Notebook: a minibinder against aspartate aminotransferase

The binder covers a mostly greasy face of the target, which is aspartate aminotransferase from Gammaproteobacteria, possibly one domain of it. Helices, strands and loops all contribute to this face, and charged residues dot its rim. All structures and outcomes in this notebook are computational predictions, not measurements, and experiments could give different results.

Target sequence: MTLNFAKSGENELTEMRERIKKMRHLFVQLLKEYGAEQDFSFIIEQNGMFSFSGLTGEQVDRLKEEFAIYAVRSGRINVAGITEDNIHYLCESIVKVL
Starting binder, 86 residues: GPLPEAVRVDSAEEALRLVREGTPVLLPSAELAEELDELVDERNVLYGNKYVVVGDRAYRPFYVKVDDRYVLVLWQVEKNPRPILQ

Backbone model:
């Protein structure tokens, strides 16, 4: 594992926070585009790498069983794991279990 | 790279204490990582979207800045092609 230890600096931390913020915005936008009627815009205001999603444990179970998507059963999701490669499949699948 | 030596803990509060002392930690679940994430100052956290497979287990890392260094936190996730939201 190559690590940015010790003197990574504020710039690297800022870049990482900006990536997470970008993914939160795109996630909310795509949920709407895939047909979510529920308003997920509250996710944009959250911080850290985990967000409350509003998904129930039963919806999380369906994501795992039907779409092979793994989330914490509390309904919190790891936004740091979302990438441009997986976000479309992720959002489309979420809408199907809403 | 080889998995760094980390102390396994079963509570977020104990993890925070060890991290503040500079000790890398391993959390057995995403639920504990979520709890720790709520306790740390997000301005001091470096997130990653990758994970490391060691044997039959998969782990996600994040790093907490303490003073002038980063302390590694790992948590175990499901070993599968799409552990996206853990």
């Amino acid at each position: 594992m190559t690590l940015n230890f010790a003197k990574s600096g504020e710039n690297e931390l800022t870049e990482m926070r900006e990536r997470i913020k970008k993914m939160r915005h795109l996630f909310v936008q795509l949920l709407k585009e895939y047909g979510a009627e529920q308003d997920f815009s509250f996710i944009i205001e959250q911080n850290g790498m985990f967000s409350f999603s509003g998904l129930t444990g039963e919806q999380v179970d369906r994501l795992k069983e039907e779409f092979a998507i793994y989330a914490v059963r509390s309904g919190r999701i790891n936004v740091a794991g979302i990438t441009e490669d997986n976000i479309h499949y992720l959002c489309e699948s979420i809408v199907k279990v809403l | 790279g080889p998995l760094p030596e980390a102390v396994r803990v079963d509570s977020a509060e104990e993890a925070l204490r060890l991290v503040r002392e500079g000790t890398p930690v391993l959390l057995p679940s995403a639920e504990l990582a979520e709890e720790l994430d709520e306790l740390v100052d997000e301005r001091n956290v470096l997130y990653g979207n990758k994970y490391v497979v060691v044997g039959d287990r998969a782990y996600r890392p994040f790093y907490v800045k303490v003073d002038d260094r980063y302390v590694l936190v790992l948590w175990q996730v499901e070993k599968n092609p799409r552990p996206i939201l853990q």

On the target, Phe50, Met49, Leu13, Met16, Ile77, Ile82 and Leu90 supply much of the greasy surface, while Arg76, Glu10 and Lys64 supply charge. The binder meets them with a helix (residues 31 to 38), a loop around residue 47, two strands and its C-terminal tail. The starting design is the first running best.

Mutant 1. Glu42Arg/Leu46Arg/Asn80Thr ranks worse, and the running best stays as it is. In that design, the binder's Glu42 side chain hydrogen-bonds to the backbone of target Gly48, Leu46 rests on target Leu13 and Met16, and Asn80 touches target Tyr70. The model finds no reliable placement for the mutant, so its own contacts cannot be read. A likely factor is the charge that Arg46 brings to a greasy patch.

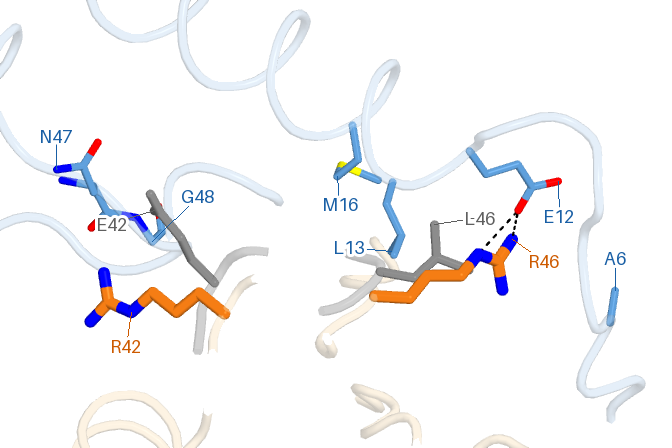
Close-up of Leu46Arg and Glu42Arg near target residues Leu13, Met16, Asn47 and Gly48, with the old side chains gray, the new ones orange and the target's residues blue. Throughout, dashed lines are the polar contacts of just the one model drawn; only those that persist from model to model count as bonds in the text.

Mutant 2. Glu34Pro/Leu85Arg is predicted to be severely damaging and is not kept. Binder Glu34 sits mid-helix, against target Phe50, with a salt bridge to Arg76 and a hydrogen bond to Ser74. Leu85, in the tail, nestles among target Ile69, Ala71, Ile77, Ile82 and Leu90. The mutant's pose is too uncertain to interpret. Proline tends to disrupt helices and arginine is charged, so either mutation could plausibly do harm; the pair cannot be separated.

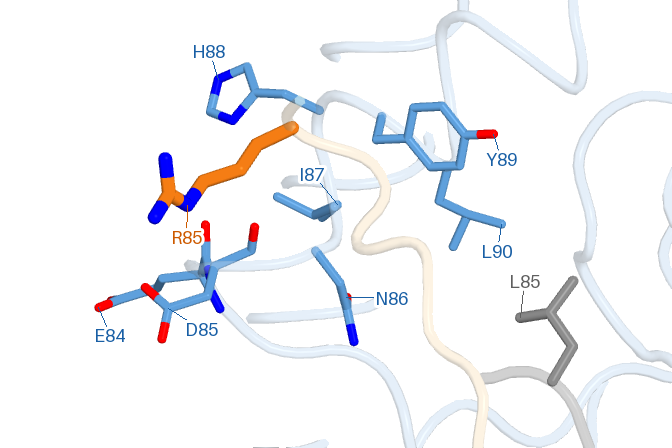
Close-up of Leu85Arg, laid onto the earlier design's pose, near target residues Asn86, Tyr89 and Leu90.

Mutant 3. Arg69Phe/Leu72Tyr/Glu78Lys is strongly disfavored by the calculation, so the running best does not change. Before mutation, binder Arg69 and Leu72 only graze target Ala6 and Met1, and Glu78 lies against target Tyr70. No dependable pose emerges afterwards. Such light contacts do not explain so large a drop.

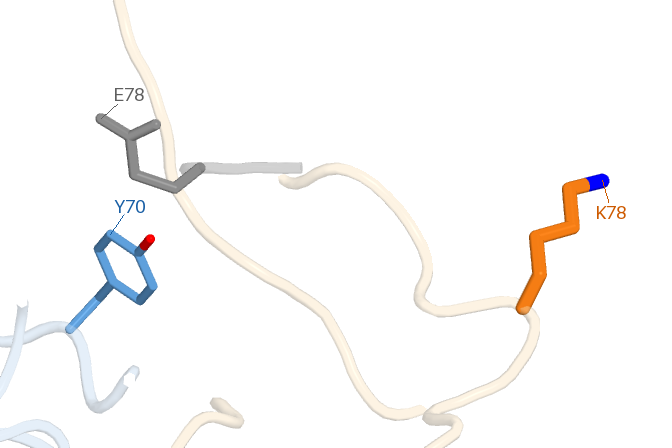
Close-up of Glu78Lys, laid onto the earlier design's pose, near target Tyr70.

Mutant 4. Glu31Asn/Ile84Phe is computed to be neutral, and neither mutation is carried forward. Binder Glu31 touches target Val72; Asn31 instead lies against target Arg73 and its side chain hydrogen-bonds to that residue's backbone. Binder Ile84 contacts target Ile82, Asn86 and Leu90, whereas Phe84 only grazes Tyr70. Nearby, Glu34 trades its packing against target Arg76 for Val72, and Pro83 gains target Tyr89. The gains and losses may roughly cancel.

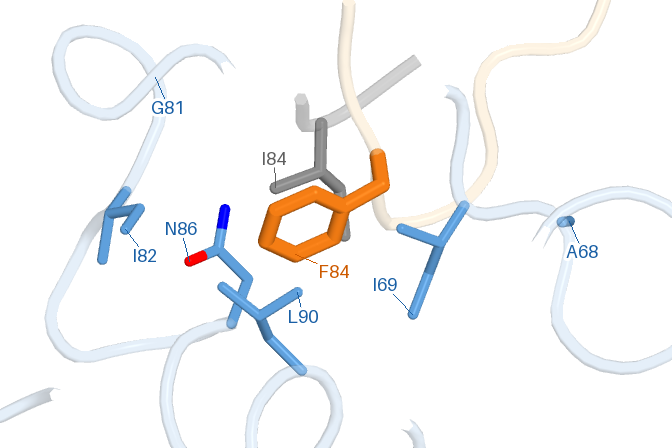
Close-up of Ile84Phe near target residues Ile82, Asn86 and Leu90.

Mutant 5. For Glu31Ile/Tyr47Lys/Asn80Tyr, the modelled interaction gets much weaker, and the running best is retained. Binder Tyr47 fills a pocket lined by target Met16, Ile20, Met49 and Ala80; Glu31 and Asn80 make smaller contacts with target Val72 and Tyr70. The new pose is not trustworthy enough to describe. Lysine probably suits the pocket at 47 poorly, because it swaps an aromatic ring for a charge.

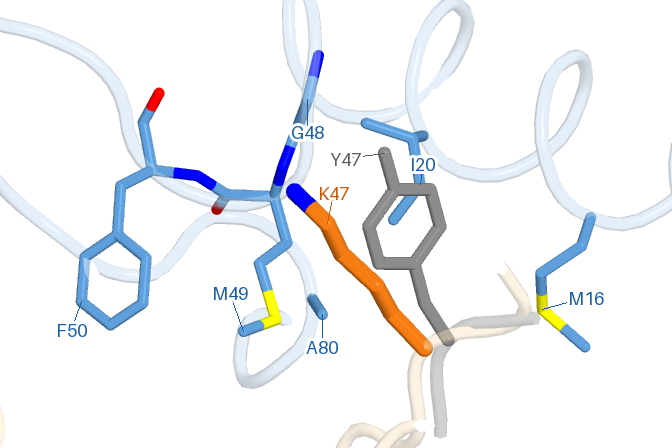
Close-up of Tyr47Lys, laid onto the earlier design's pose, near target residues Met16, Ile20, Met49 and Ala80.

Mutant 6. Glu38Gln/Phe62Val is predicted to be tolerated, with no real change in rank, so the earlier residues stay. Binder Glu38 forms a salt bridge with target Arg76, and Gln38 merely brushes it. Val62 keeps the contact that Phe62 makes with target Met49. Elsewhere, Glu42 gains packing against target Gly48 and Leu85 loses target Ile82. Binder Glu34 also pairs with Arg76, which may make the charge at 38 partly redundant.

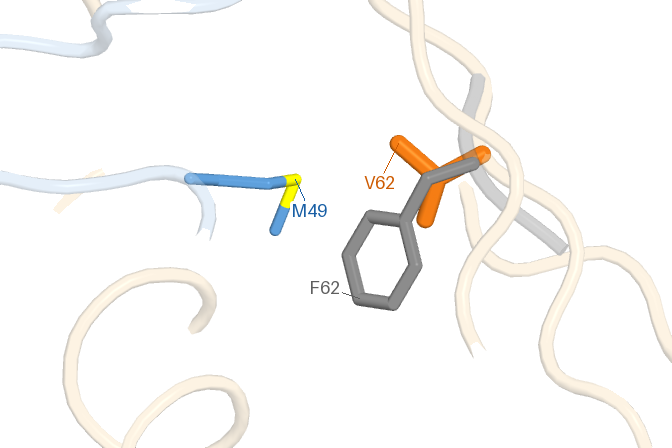
Close-up of Phe62Val near target Met49.

Mutant 7. Glu34Asp/Tyr47Phe/Tyr70Phe ranks far better, and all three mutations enter the running best. Asp34 keeps the packing on target Phe50 and the salt bridge with Arg76 but drops the hydrogen bond to Ser74. Phe47 still meets target Met16, Met49 and Ala80, losing Ile20 and gaining Gly81. Phe70 keeps target Phe5 and Leu13, and exchanges Ser8 for Leu3 and Gly9. Removing two ring hydroxyls from largely greasy surroundings may help, though the three mutations arrive together and none can be credited alone.

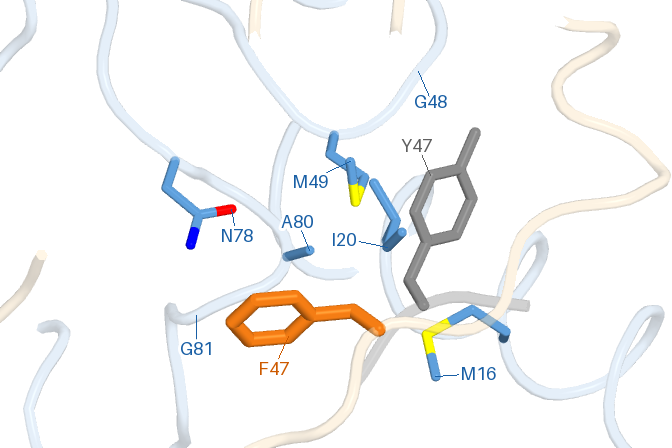
Close-up of Tyr47Phe near target residues Met16, Ile20, Met49, Ala80 and Gly81.

Mutant 8. Gly1Leu/Arg69Ala is computed to be unfavorable, and the running best keeps its glycine and arginine. Neither binder residue has a steady target contact beforehand; afterwards Leu1 still has none and Ala69 only skims target Phe5. The contacts give no explanation for the loss.

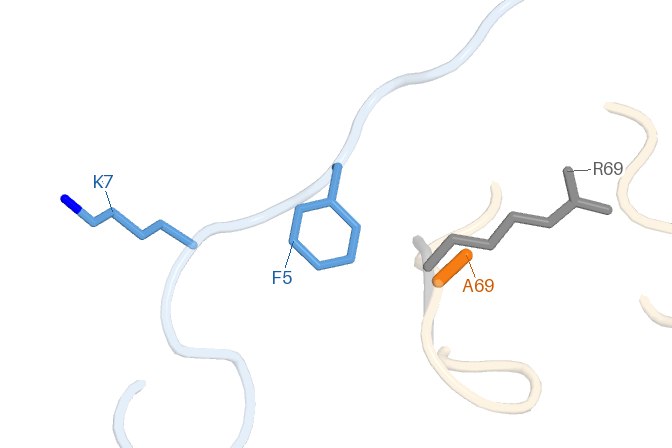
Close-up of Arg69Ala near target residues Phe5 and Lys7.

Mutant 9. Lys65Ser/Arg82Ile ranks far worse, so both original residues remain. Binder Lys65 forms a salt bridge with target Glu10, and its side chain hydrogen-bonds to the backbone of Ser8; Ser65 only brushes target Leu13. At 82, the binder's arginine grazes target Ala68, and isoleucine grazes Ala68 and Tyr70. Glu42 also loses its hydrogen bond to Gly48 and Phe47 its contact with Gly81, while Pro24 and Arg69 pick up target Met1 and Thr2. Serine, short and uncharged, cannot replace lysine's pairing with Glu10, which may account for part of the loss.

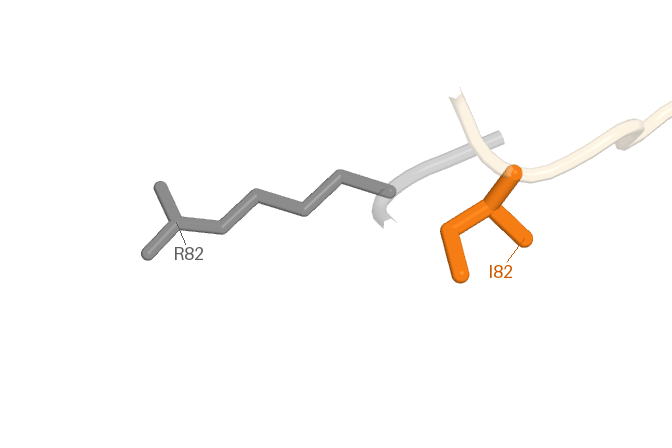
Close-up of Arg82Ile, the old binder laid onto the new pose, with no target residue close enough to be drawn.

Mutant 10. Pro2Phe/Phe70Ala/Trp75Ser is heavily disfavored by the calculation and is set aside. Binder Phe70 lies against target Leu3, Phe5, Gly9 and Leu13, and Trp75 covers target Phe50; Pro2 has no steady contact. The mutant gives no pose worth reading. The loss of two aromatic side chains from greasy surroundings is a reasonable suspect.

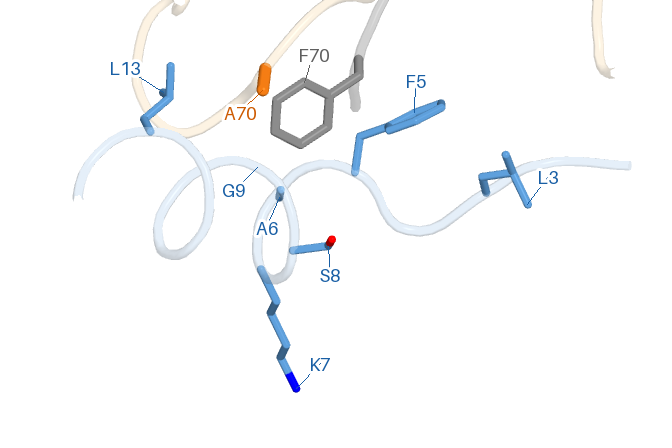
Close-up of Phe70Ala near target residues Leu3, Phe5, Gly9 and Leu13.

Mutant 11. With Leu46Ala/Arg82Ile/Leu85Arg, the modelled interaction becomes far weaker, and the running best stands. Binder Leu46 rests on target Glu12, Leu13 and Met16. Leu85 packs against target Ile77, Gly81, Ile82 and Leu90, and its backbone hydrogen-bonds to that of Tyr70. Arg82 only skims Ala68. Where the mutated residues settle is unclear. As in mutant 2, a charge replaces leucine at 85 among greasy neighbors, a plausible contributor that is again not tested alone.

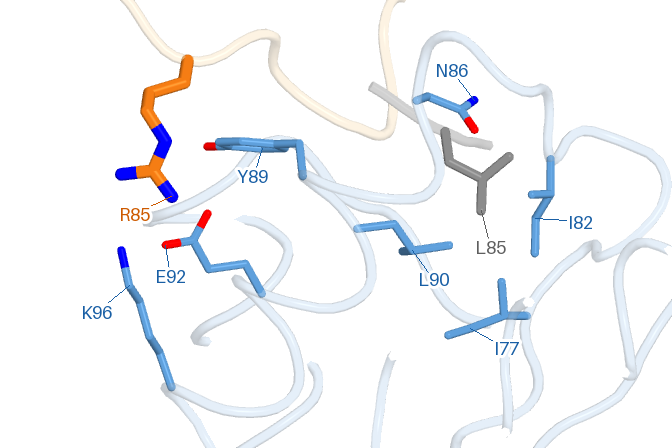
Close-up of Leu85Arg, laid onto the earlier design's pose, near target residues Ile77, Ile82, Tyr89 and Leu90.

Mutant 12. Ala30His/Asp34Trp is predicted to be advantageous, and both mutations join the running best. Binder Ala30 barely meets target Phe50 and Val72, whereas His30 reaches Phe50, Val72, Arg76, Ile77 and Asn78. Trp34 gives up the salt bridge with target Arg76 but still packs there and on Phe50, adding Ser51 and Phe52. Glu31 gains packing on Arg76, Glu38 loses its salt bridge with it, and Phe47 loses Gly81. The broader coverage by two larger side chains may outweigh the lost charge pairing.

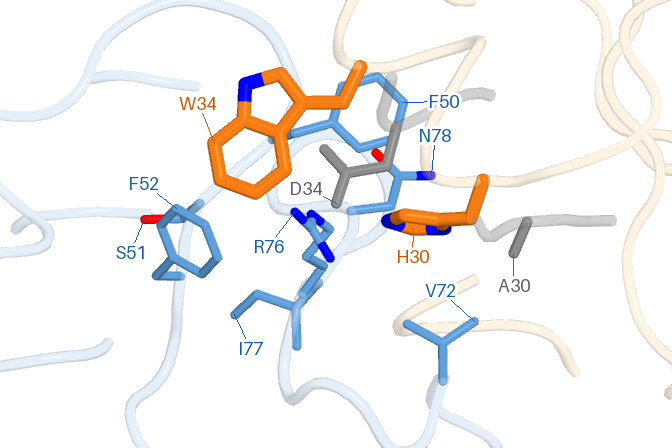
Close-up of Asp34Trp and Ala30His near target residues Phe50, Phe52, Val72, Arg76 and Ile77.

Mutant 13. His30Glu/Trp34Val ranks far worse, and histidine and tryptophan are retained. Glu30 keeps only target Phe50 and Val72, and Val34 only Phe50 and Arg76. Other binder residues shift too: Glu31 swaps target Arg76 for Val72, Trp75 loses Asn78 and Leu85 loses Ile69, while Asp37 gains Gly48 and a side-chain hydrogen bond to the backbone of Phe50. The reduced coverage at 30 and 34 is probably part of the cause.

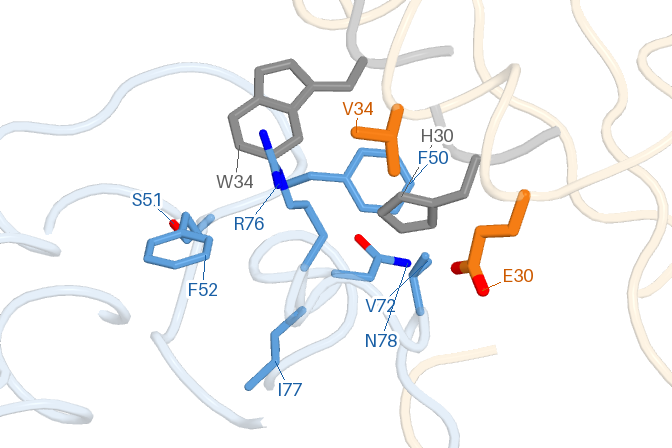
Close-up of His30Glu and Trp34Val near target residues Phe50, Phe52, Val72, Arg76 and Ile77.

Mutant 14. Lys50Leu/Tyr63His/Phe70His is predicted to be very damaging; none of it is adopted. Binder Lys50 and Tyr63 have no steady target contact, and Phe70 packs on target Leu13. The modelled placement of the mutant is unreliable. Histidine is more polar than phenylalanine, which may suit it less to the greasy spot at 70.

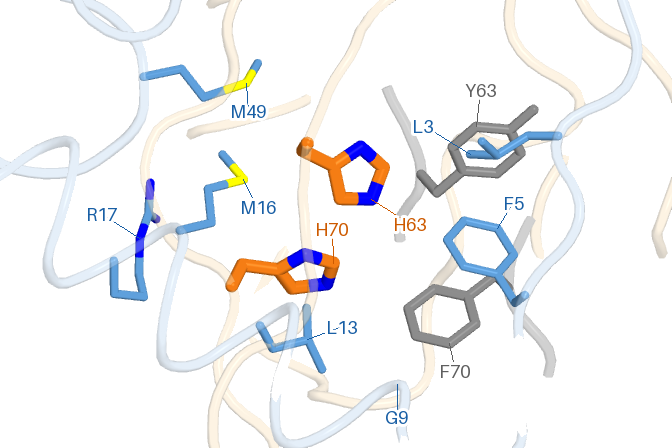
Close-up of Phe70His and Tyr63His, laid onto the earlier design's pose, near target residues Leu3, Phe5, Leu13 and Met16.

Mutant 15. His30Arg/Phe47Thr is computed to be strongly unfavorable, leaving the running best untouched. Binder His30 spans target Phe50, Val72, Arg76, Ile77 and Asn78, and Phe47 sits among target Met16, Met49, Asn78 and Ala80. The mutant has no settled pose to compare. Threonine is smaller and more polar than phenylalanine, so it probably fills the pocket at 47 less well.

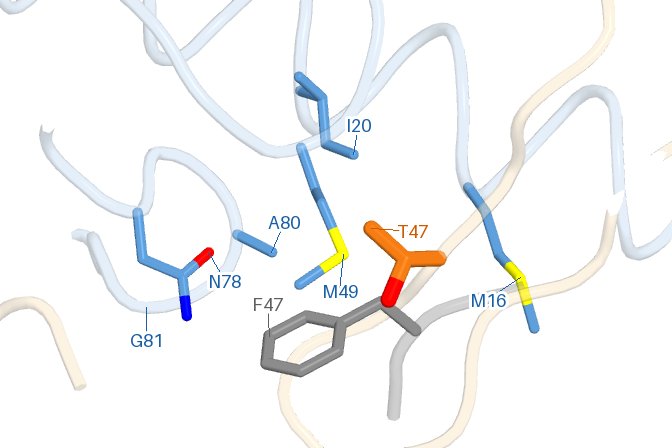
Close-up of Phe47Thr near target residues Met16, Met49, Asn78 and Ala80.

Mutant 16. Asn44Thr/Arg60Glu/Gln86Met ranks far worse, and the running best is kept. Binder Asn44 and Arg60 only graze target Leu13 and Asn78. Gln86 packs against target Tyr70, Ala71 and Val72, and its backbone hydrogen-bonds to Asn78. The model is unsure where the mutant sits, and these contacts do not show which mutation matters.

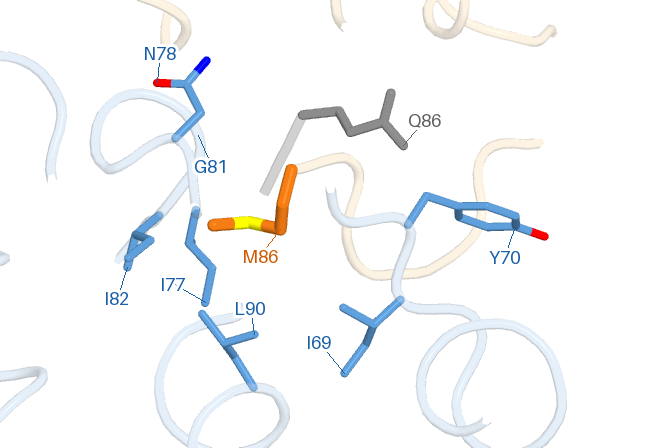
Close-up of Gln86Met near target residues Ile69, Tyr70, Ile77 and Asn78.

Mutant 17. Trp34Lys/Leu46Ile is sharply disfavored by the calculation and is not carried forward. Binder Trp34 covers target Phe50, Ser51, Phe52 and Arg76, while Leu46 lies on Glu12, Leu13 and Met16. No firm pose is available for the replacements. Lysine gives up the aromatic surface and brings a positive charge near Arg76, a likely liability.

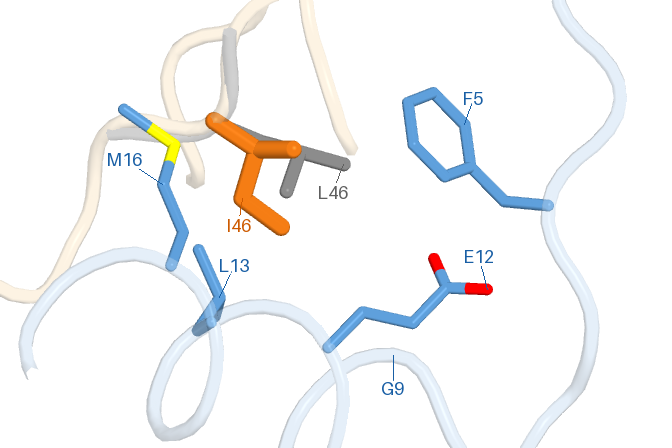
Close-up of Leu46Ile, laid onto the earlier design's pose, near target residues Glu12, Leu13 and Met16.

The overall best is therefore mutant 12, which differs from the start by Ala30His, Glu34Trp, Tyr47Phe and Tyr70Phe, and is predicted to rank far better than it.

Best design: GPLPEAVRVDSAEEALRLVREGTPVLLPSHELAWELDELVDERNVLFGNKYVVVGDRAYRPFYVKVDDRFVLVLWQVEKNPRPILQ

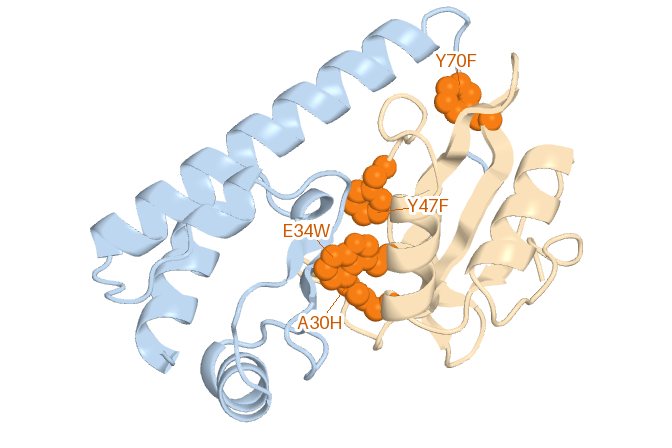
The whole final complex, with the target pale blue, the binder pale orange and the side chains that differ from the start as orange spheres.

What this target wants from a binder, as far as the predictions go, is broad greasy and aromatic cover with charges placed at the rim. On the binder helix, positions 30 and 34 favor histidine and tryptophan over the target's Phe50 and Arg76; glutamate at 30 with valine at 34, tested together, fares far worse, as do arginine at 30 and lysine at 34, each alongside another mutation. Position 47 favors phenylalanine in the pocket around target Met16 and Met49, with lysine and threonine in losing combinations. Position 70 favors phenylalanine near target Leu13, and alanine and histidine there also belong to losing mutants. Leucine looks best kept at 46 and 85, and arginine at 85 appears in two heavy losses.

Charge appears useful where it has a partner: binder Lys65 with target Glu10, Glu78 with Lys64, and Glu31 with Arg76. The last is less certain, since asparagine at 31 is tolerated in an earlier background. Positions 62 and 84 look more forgiving, accepting valine and phenylalanine in neutral mutants. The predictions advise against placing charge in the greasy pockets, trimming the aromatic residues, or putting proline in the helix. Because every mutant combines mutations, these remain leanings for single positions, not proofs.